Side-chain chemistry at an antibody interface with a bacterial HIT domain protein

An acid-rich protein surface poses a chemical problem. Its carboxylates are well solvated, so a binder that covers them must make up for the water they lose, while also accommodating any basic residues between them. The site considered here, on a bacterial HIT domain-containing protein, is such a surface, with acidic loops beside a helix that carries both arginine and glutamate.

Target sequence: MRYPCTFCQIVSGETKAEIVYEDDEVLVFRNRLDWVPVMLLVIPKQHVTQEELWRDMGRVGEIAVRMGQEHCPKGFRLVSNFGLEALQSQEHGHVHVLGGAFLGEYA

Starting antibody Fv: VH: QVQLVQSGAEVKKPGSSVKVSCKASGGTFDRSSTHWVRQAPGQGLEWIGRIYPDVGLTNYNQKFKGRATITADKSTSTAYMELSSLRSEDTAVYYCARLDIGFGFVFVYWGQGTLVTVSS VL: QIQLTQSPSSLSASVGDRVTITCSASSSVNNIYWYQQKPGKAPKAWIYYTSKLLSGVPSRFSGSGSGTDYTLTISSLQPEDFATYYCQQRYIRTYTFGGGTKVEIK

Here is the predicted structure of the unmutated complex.
Amino acid sequence: MRYPCTFCQIVSGETKAEIVYEDDEVLVFRNRLDWVPVMLLVIPKQHVTQEELWRDMGRVGEIAVRMGQEHCPKGFRLVSNFGLEALQSQEHGHVHVLGGAFLGEYA
Amino acid sequence: QVQLVQSGAEVKKPGSSVKVSCKASGGTFDRSSTHWVRQAPGQGLEWIGRIYPDVGLTNYNQKFKGRATITADKSTSTAYMELSSLRSEDTAVYYCARLDIGFGFVFVYWGQGTLVTVSS
Amino acid sequence: QIQLTQSPSSLSASVGDRVTITCSASSSVNNIYWYQQKPGKAPKAWIYYTSKLLSGVPSRFSGSGSGTDYTLTISSLQPEDFATYYCQQRYIRTYTFGGGTKVEIK
């Protein structure tokens, strides 16, 4: 069964997003949510699950840290949500970069 | 407009090593990976591995892990592939290749190939 | 690692024939990529994202498929289409190629 993946559509250009960084394996774009000054999504261009991504972060991990360092010089948090109680809304693996403000204690 | 120019053909004895170079011009060397693919005479294509030059991140086909070493020199925009403990089965044309953004995972740019012949 | 099996390994056909080459994956993949290679030359990227033609590829070529089964079709074979065609996939960080299909013109 084939169904649309919003992140795949952003990678292909079928859906618009504010691109912050792109290379041949990784795409970084701004989250539509903006409750902190910096909310980025770092994704592999390959459609993989959260579990598959976290099993082997590779360049996605390198770029996620780089994005945090560049956009959030006072500090940042890297977050991936797994499952319904963590509000995972996308099957496609991804890492949130959060920062630009005091983030407080963990969830 | 990316061009990949490889070093010349080599003849090697079994047990030795070979280092093939791939100089890139045009495009952005630091933000793109360089891949190595070989083709033995009359055979298909075989992926060896790749490097991201900006941080030196490498990945290898498990078949070649331990024998292949991929490096890059950012100052000359050149990638290298070294294969050690050569055997006659390593006789092949060795290609470097690169992706292009927007074309998924197809190798758009190829070097001219470097013939490595391993014979006693 | 995902294996790609191409079929047939070789074929002979006449100018104007419809030619179909298959690429079967050992497990489901997202996309298949295709290359044309002529003797003594590096492969050329031909089809990306399963069905999209690289610039300069004639419209008589098409790609299709999903899951484990993919095809490259030449609707009306021309003499310049004599070549070997390879399929390729990437999963996680590993790239694999099919064994190739040699197309010969009668």

Binder residues carry H: for the heavy chain or L: for the light chain, and residues without a prefix belong to the target. Numbering runs sequentially along each chain and follows no antibody scheme. All structures and outcomes here are computed predictions, and experiments might show something different. Each trial modifies the best design so far, called the baseline, and is compared with it.

1. H:Asp54Tyr in CDR-H2, together with L:Arg93Leu in CDR-L3, is predicted to weaken binding. In the starting design, H:Asp54 forms salt bridges with Arg59 and Arg66, and L:Arg93 pairs with Asp56. Neutral replacements cannot keep these ion pairs, which may explain the loss, but the variant has no reliable modelled position from which to read new contacts. The starting design remains the baseline.

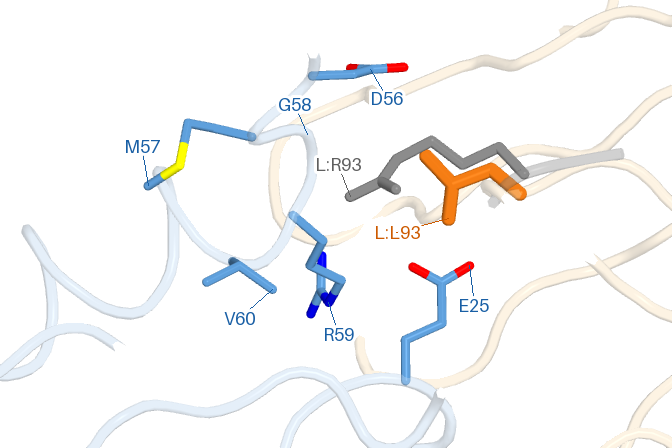
L:Arg93Leu laid onto the earlier design's pose near Glu25, Asp56 and Arg59, with the old side chain gray, the new one orange and target residues blue. The close-ups each come from a single predicted structure, whose polar contacts are dashed; some don't hold up in repeat predictions, and the text doesn't count them.

2. For the variant with L:Ile92Leu and L:Arg93Ser, we'd expect binding to be much stronger than the baseline's. The isoleucine only grazes the target, whereas L:Leu92 rests against Glu52 and Asp56 and hydrogen-bonds to Gln46 through its backbone. L:Ser93 exchanges the Asp56 salt bridge for backbone and side-chain hydrogen bonds to the same residue. CDR-L3 seems to sit more snugly, though neither replacement can be credited alone. Both are carried forward.

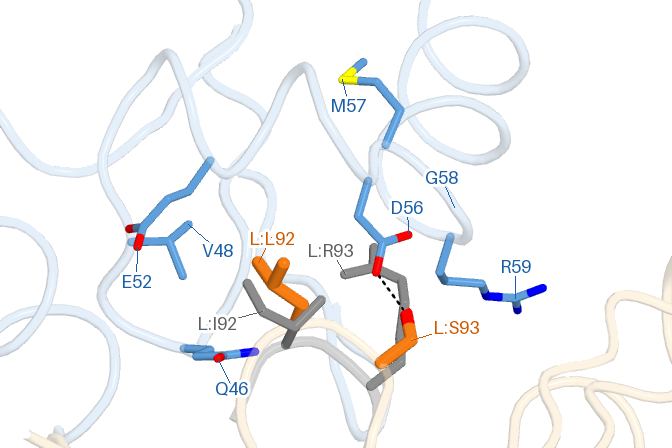
L:Ile92Leu and L:Arg93Ser with Gln46, Val48, Glu52 and Asp56.

3. Carrying L:Tyr91Asn, the binder is predicted to attach far less firmly. This CDR-L3 tyrosine lies against Glu52 and hydrogen-bonds to it, while asparagine merely brushes Gln46. An amide can also donate a hydrogen bond, but here it appears too short to reach the glutamate. The baseline stands.

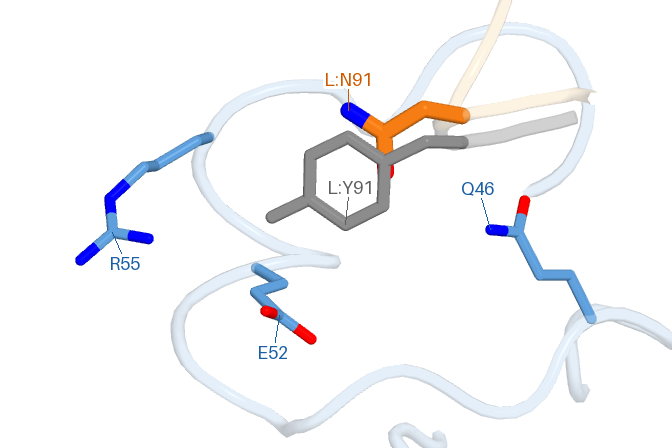
L:Tyr91Asn with Gln46, Glu52 and Arg55.

4. The CDR-H2 replacement H:Val55Ser is predicted to strengthen binding. Valine offers the helix residue Glu62 only a nonpolar surface, whereas serine hydrogen-bonds to it. A small hydroxyl group plausibly compensates the carboxylate for displaced water, even though H:Asp54 now lies close to the like charge of Glu62. H:Ser55 joins the baseline.

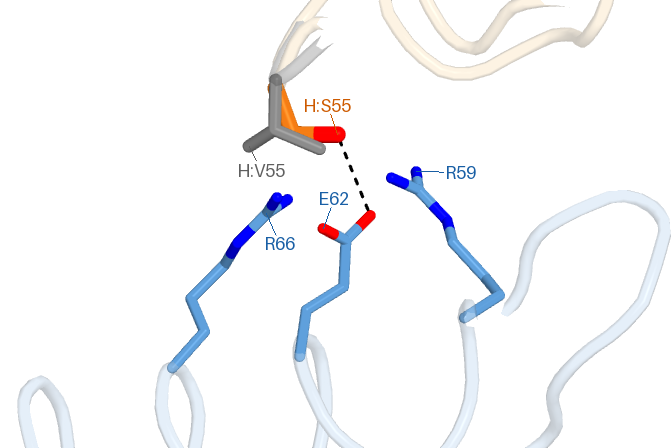
H:Val55Ser with Arg59, Glu62 and Arg66.

5. With H:Tyr52Gln, L:Arg90His and L:Tyr91Asn, we'd expect much weaker binding than the baseline's. H:Tyr52 in CDR-H2 hydrogen-bonds to Asp24 and Glu25 and leans on Arg59, but glutamine engages only the arginine. In CDR-L3, the salt bridge from L:Arg90 to Glu25 and the hydrogen bond from L:Tyr91 to Glu52 disappear, and both new residues bond to Gln46. Several carboxylates lose partners at once, a likely source of the penalty. Nothing is kept.

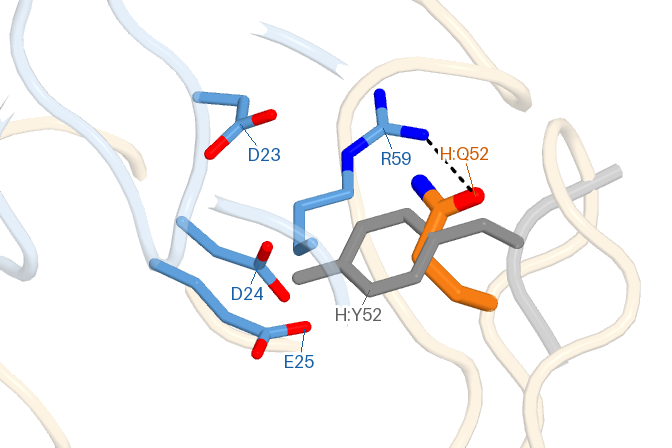
H:Tyr52Gln with Asp23, Asp24, Glu25 and Arg59.

6. With L:Leu92Gly, the binder is expected to hold the target far less firmly. Glycine removes the side chain that lies against Glu52 and Asp56, and its flexibility may also loosen the backbone that bonds to Gln46. This is inferred from the old contacts, since the variant cannot be placed on the target with confidence. Leucine stays.

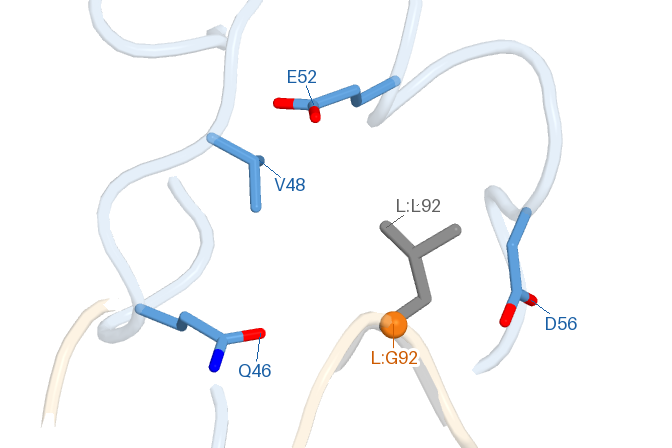
L:Leu92Gly laid onto the earlier design's pose, with Gln46, Val48, Glu52 and Asp56.

7. In CDR-L3, L:Tyr91Gly weakens predicted binding. The tyrosine's contacts with Glu52 vanish, and glycine hardly reaches Gln46. The effect spreads along the loop, as L:Leu92 and L:Ser93 lose their backbone hydrogen bonds to Gln46 and Asp56, respectively. A new bond from L:Asn30 to Gln46 apparently does not make up the difference, and the baseline is unchanged.

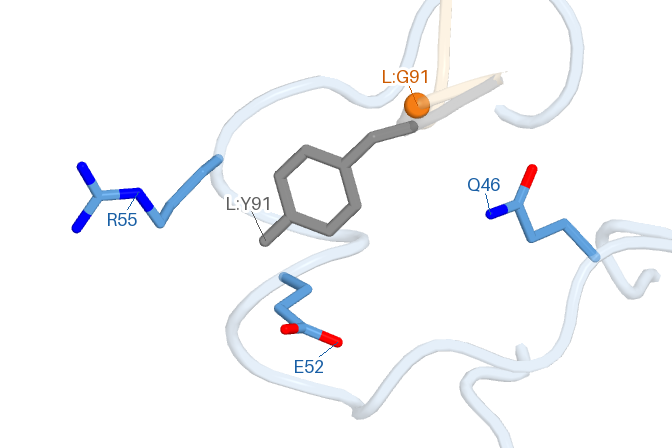
L:Tyr91Gly with Gln46, Glu52 and Arg55.

8. For H:Asp54Glu combined with H:Leu99Asn and H:Ile101Glu, we'd expect binding to fall far below the baseline's. In CDR-H3, H:Leu99 covers Asp24, and H:Ile101 covers Glu22 and Asp23. A glutamate facing these acids would probably be repelled, while lengthening H:Asp54 could disturb its salt bridges to Arg59 and Arg66. No dependable structure of the complex emerges to separate these possibilities, and the replacements are dropped.

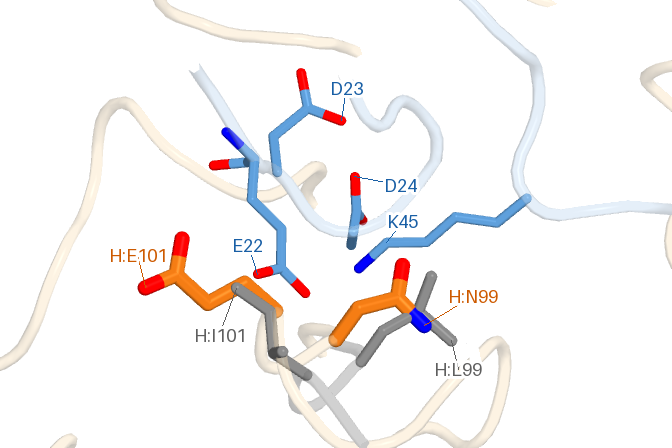
H:Ile101Glu and H:Leu99Asn with Glu22, Asp23, Asp24 and Lys45.

9. Carrying H:Asp100Lys, L:Arg90Ala and L:Tyr91Gly, the binder is predicted to attach more firmly. The light-chain replacements give up side-chain bonds to Glu25 and Glu52, but both positions now hydrogen-bond to Gln46 through their backbones. L:Asn30 also bonds to Gln46, and L:Leu92 settles against nonpolar Pro44 and Val48. Neither H:Asp100 nor H:Lys100 in CDR-H3 makes a lasting contact, although the charge reversal may suit an acidic surface from a distance. Since L:Tyr91Gly alone is unfavorable in trial 7, its companions must either outweigh it or alter its effect. All three enter the baseline.

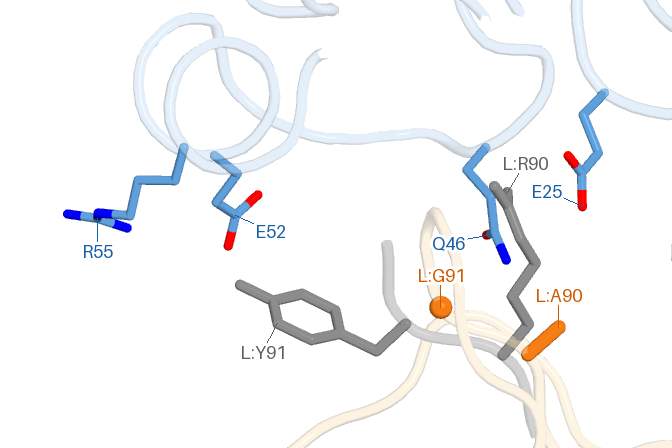
L:Tyr91Gly and L:Arg90Ala with Glu25, Gln46 and Glu52.

10. The CDR-H2 replacement H:Tyr52Arg is predicted to weaken binding greatly. Tyrosine hydrogen-bonds to Glu25 and lies against Arg59. Arginine gains salt bridges with Asp23, Asp24 and Glu25, but it brings its positive charge next to Arg59, which loses the hydrogen bond it makes with H:Ser55 in the baseline. Repulsion and the cost of burying a charge may outweigh the new ion pairs. Tyrosine is retained.

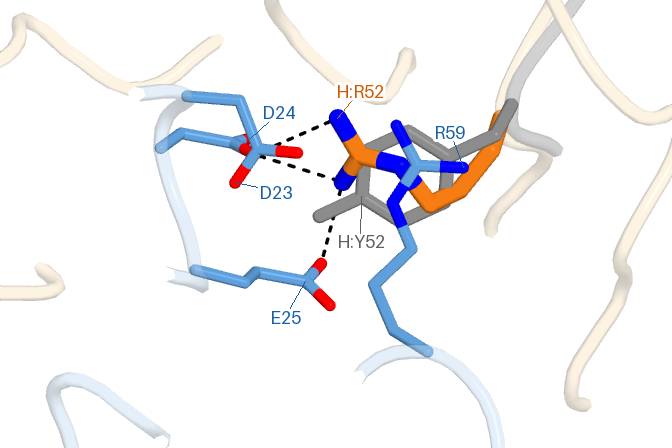
H:Tyr52Arg with Asp23, Asp24, Glu25 and Arg59.

11. For the variant with H:Asp54Ile, L:Leu92Glu and L:Ser93Arg, expected binding is much weaker than the baseline's. Isoleucine cannot form salt bridges with Arg59 and Arg66, glutamate puts a charge where leucine meets Pro44, Val48 and Asp56, and arginine replaces the compact hydroxyl partner of Asp56. Any of these could hurt, and the variant's bound arrangement is too uncertain to say which. None is adopted.

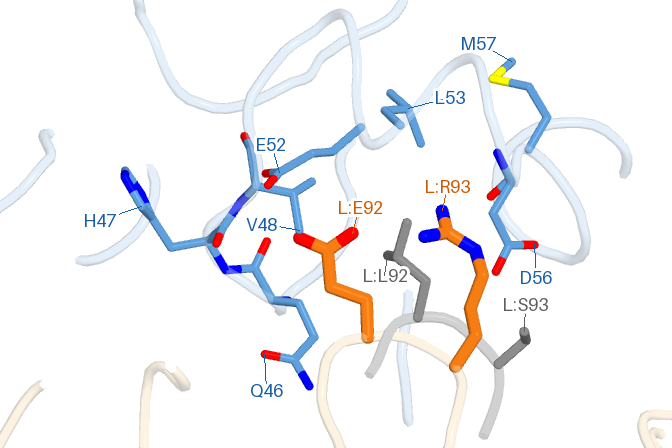
L:Ser93Arg and L:Leu92Glu laid onto the earlier design's pose, with Gln46, Val48, Glu52 and Asp56.

12. With H:Ser33His in CDR-H1, the binder is modelled as attaching far less firmly. Like serine, histidine hydrogen-bonds to Asp24 through both backbone and side chain, and it adds packing against Asp24, Glu25 and Arg59. However, H:Tyr52 loses its hold on Glu25, and H:Asp54 loses its salt bridge to Arg59. The ring seems to gain its contacts at its neighbors' expense, and serine stays.

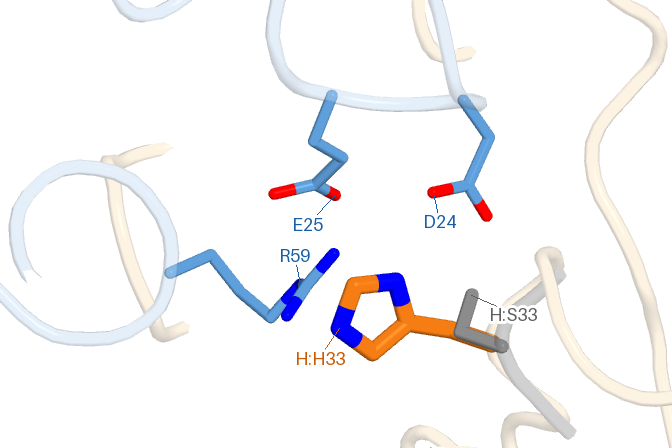
H:Ser33His with Asp24, Glu25 and Arg59.

13. H:Asp54Asn in CDR-H2, paired with H:Phe105Met in CDR-H3, sharply weakens predicted binding. Asparagine has nearly the shape of aspartate but no charge, and the salt bridges to Arg59 and Arg66 dwindle to a glancing contact with Arg66. Methionine keeps the phenylalanine's contacts with Glu25, Lys45 and Gln46. The lost charge is thus the likelier cause, although this trial does not isolate it. The baseline holds.

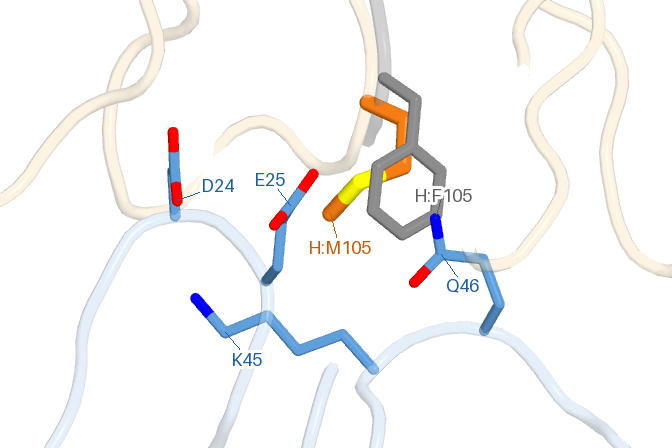
H:Phe105Met with Glu25, Lys45 and Gln46.

14. For H:Ser33Thr with H:Ser55Val, we'd expect much weaker binding than the baseline's. Threonine preserves the hydrogen bonds to Asp24 while adding a methyl group. Valine touches Glu62 but cannot reproduce the serine's bonds to Arg59 and Glu62. That loss agrees with trial 4, though crowding by the branched threonine may also contribute. Both serines remain.

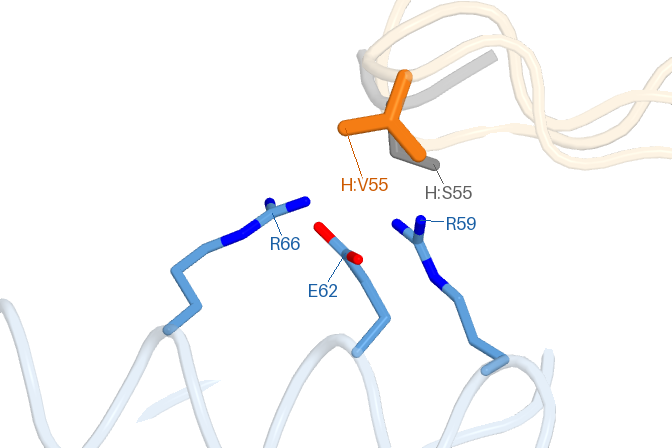
H:Ser55Val with Arg59, Glu62 and Arg66.

15. Carrying H:Arg31Tyr and H:Arg50Tyr, the binder is expected to attach less firmly. H:Arg31 in CDR-H1 rests on Tyr21, and H:Arg50 in CDR-H2 forms a salt bridge with Glu25. Both tyrosines only skim the target, so the variant probably suffers from surrendering contacts and positive charge for little in return. The arginines are kept.

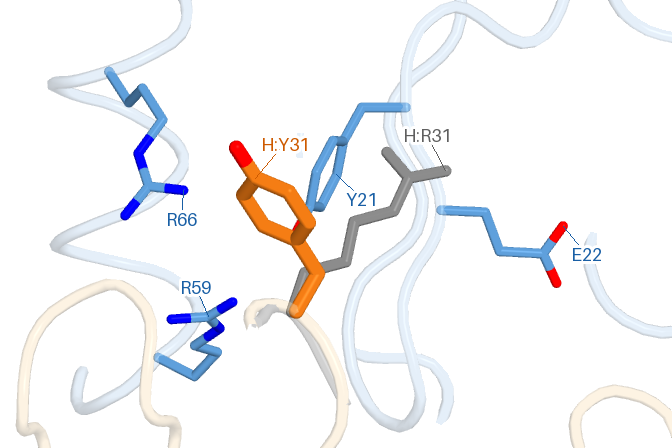
H:Arg31Tyr with Tyr21, Glu22, Arg59 and Arg66.

16. H:Leu57Tyr in CDR-H2, with L:Leu92Gly and L:Ser93Arg in CDR-L3, is computed to weaken binding greatly. The tyrosine keeps contact with Arg59 but trades Glu62 for Gly58. L:Gly92 bonds to Gln46 through its backbone yet leaves Pro44 and Val48 without the leucine, and L:Gly91 loses its own bond to Gln46. L:Arg93 bonds to the backbone of Asp56 and Met57 in place of the serine's bond to the Asp56 side chain. Trial 6 makes the missing leucine a plausible contributor, and the variant is set aside.

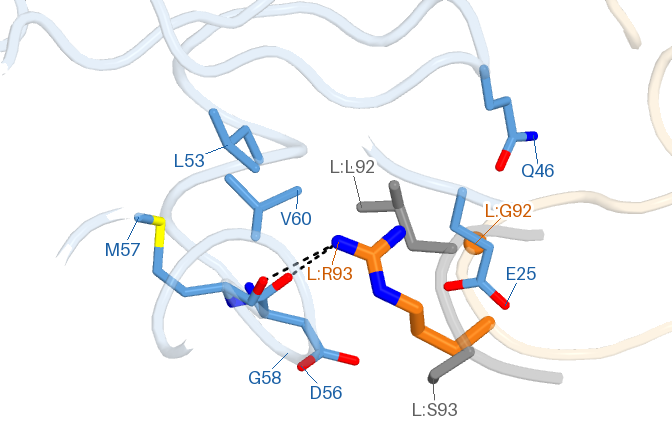
L:Leu92Gly and L:Ser93Arg with Gln46, Leu53, Asp56 and Met57.

17. With H:Ser33Asp, H:Ser55Gly and H:Phe105Leu, we'd expect binding far weaker than the baseline's. H:Asp33 pairs with Arg59 but sits beside the like charges of Asp24 and Glu25, and H:Asp54 loses its own bridge to that arginine. Glycine forfeits the hydrogen bonds to Arg59 and Glu62, while leucine keeps Gln46 but misses Glu25 and Lys45. Each change has a plausible cost, and none is carried forward.

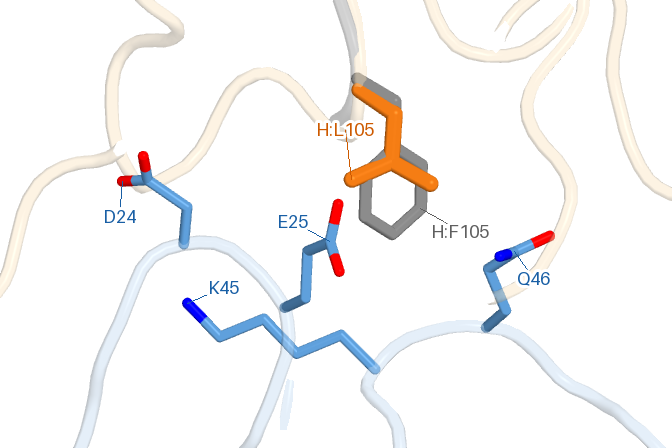
H:Phe105Leu with Glu25, Lys45 and Gln46.

18. Bearing H:Ser32Thr, H:Ser55Phe and L:Gly91Arg, the binder is predicted to attach much less firmly. In CDR-H1, H:Thr32 scarcely meets Asp24, like the serine before it. H:Phe55 spreads over Arg59, Glu62, Ile63 and Arg66 without the serine's hydrogen bonds. L:Arg91 gains a salt bridge to Glu52, but L:Leu92 lifts away from Pro44 and Asp56. The added bulk may displace better interactions than it creates, and the baseline stands.

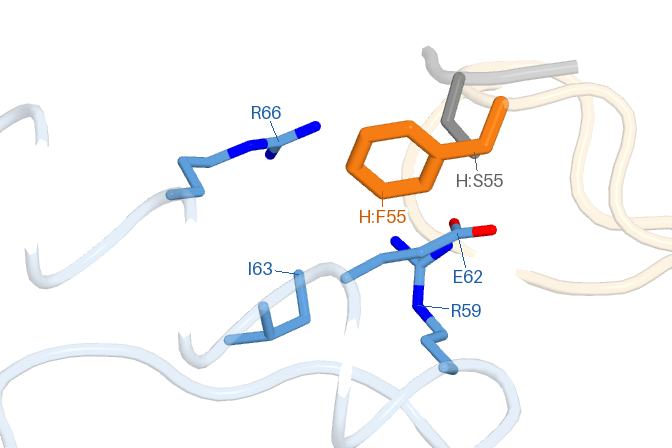
H:Ser55Phe with Arg59, Glu62, Ile63 and Arg66.

The best design in the series is that of trial 9, predicted to bind far more strongly than the start. It carries H:Val55Ser, H:Asp100Lys, L:Arg90Ala, L:Tyr91Gly, L:Ile92Leu and L:Arg93Ser.

Final sequence: VH: QVQLVQSGAEVKKPGSSVKVSCKASGGTFDRSSTHWVRQAPGQGLEWIGRIYPDSGLTNYNQKFKGRATITADKSTSTAYMELSSLRSEDTAVYYCARLKIGFGFVFVYWGQGTLVTVSS VL: QIQLTQSPSSLSASVGDRVTITCSASSSVNNIYWYQQKPGKAPKAWIYYTSKLLSGVPSRFSGSGSGTDYTLTISSLQPEDFATYYCQQAGLSTYTFGGGTKVEIK

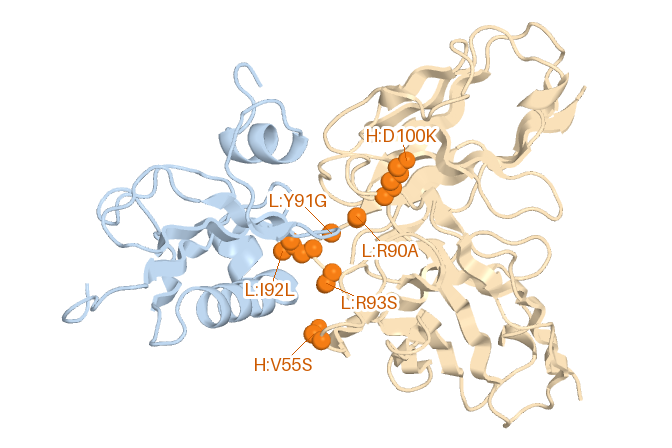
The whole final complex, with the target pale blue, the binder pale orange and side chains that differ from the start as orange spheres.

Against the target's charged helix, the predictions favor aspartate at H:54 for Arg59 and Arg66, and a small hydroxyl at H:55 for Arg59 and Glu62. At the acidic loop, they favor a compact serine at H:33 and a neutral, hydrogen-bonding aromatic at H:52. H:Arg50 supplies a countercharge for Glu25, while H:Arg31, H:Leu57, H:Leu99, H:Ile101 and H:Phe105 provide packing. These supporting positions, like H:54, are varied only in combinations, so their individual importance is less certain.

In CDR-L3, the predictions favor leucine at L:92 against Pro44 and Val48, with serine at L:93 for Asp56. Small residues at L:90 and L:91, whose backbones bond to Gln46, are supported only as a set with H:Lys100; otherwise tyrosine is preferred at L:91. The predictions argue against stripping the side chain from L:92, adding bulk at H:33 or placing a positive charge at H:52 beside Arg59, and more tentatively against pointing new acids at the stretch from Glu22 to Glu25. On this surface they favor side chains that fit without disturbing their neighbors' bonds, even when a larger one would make more contacts.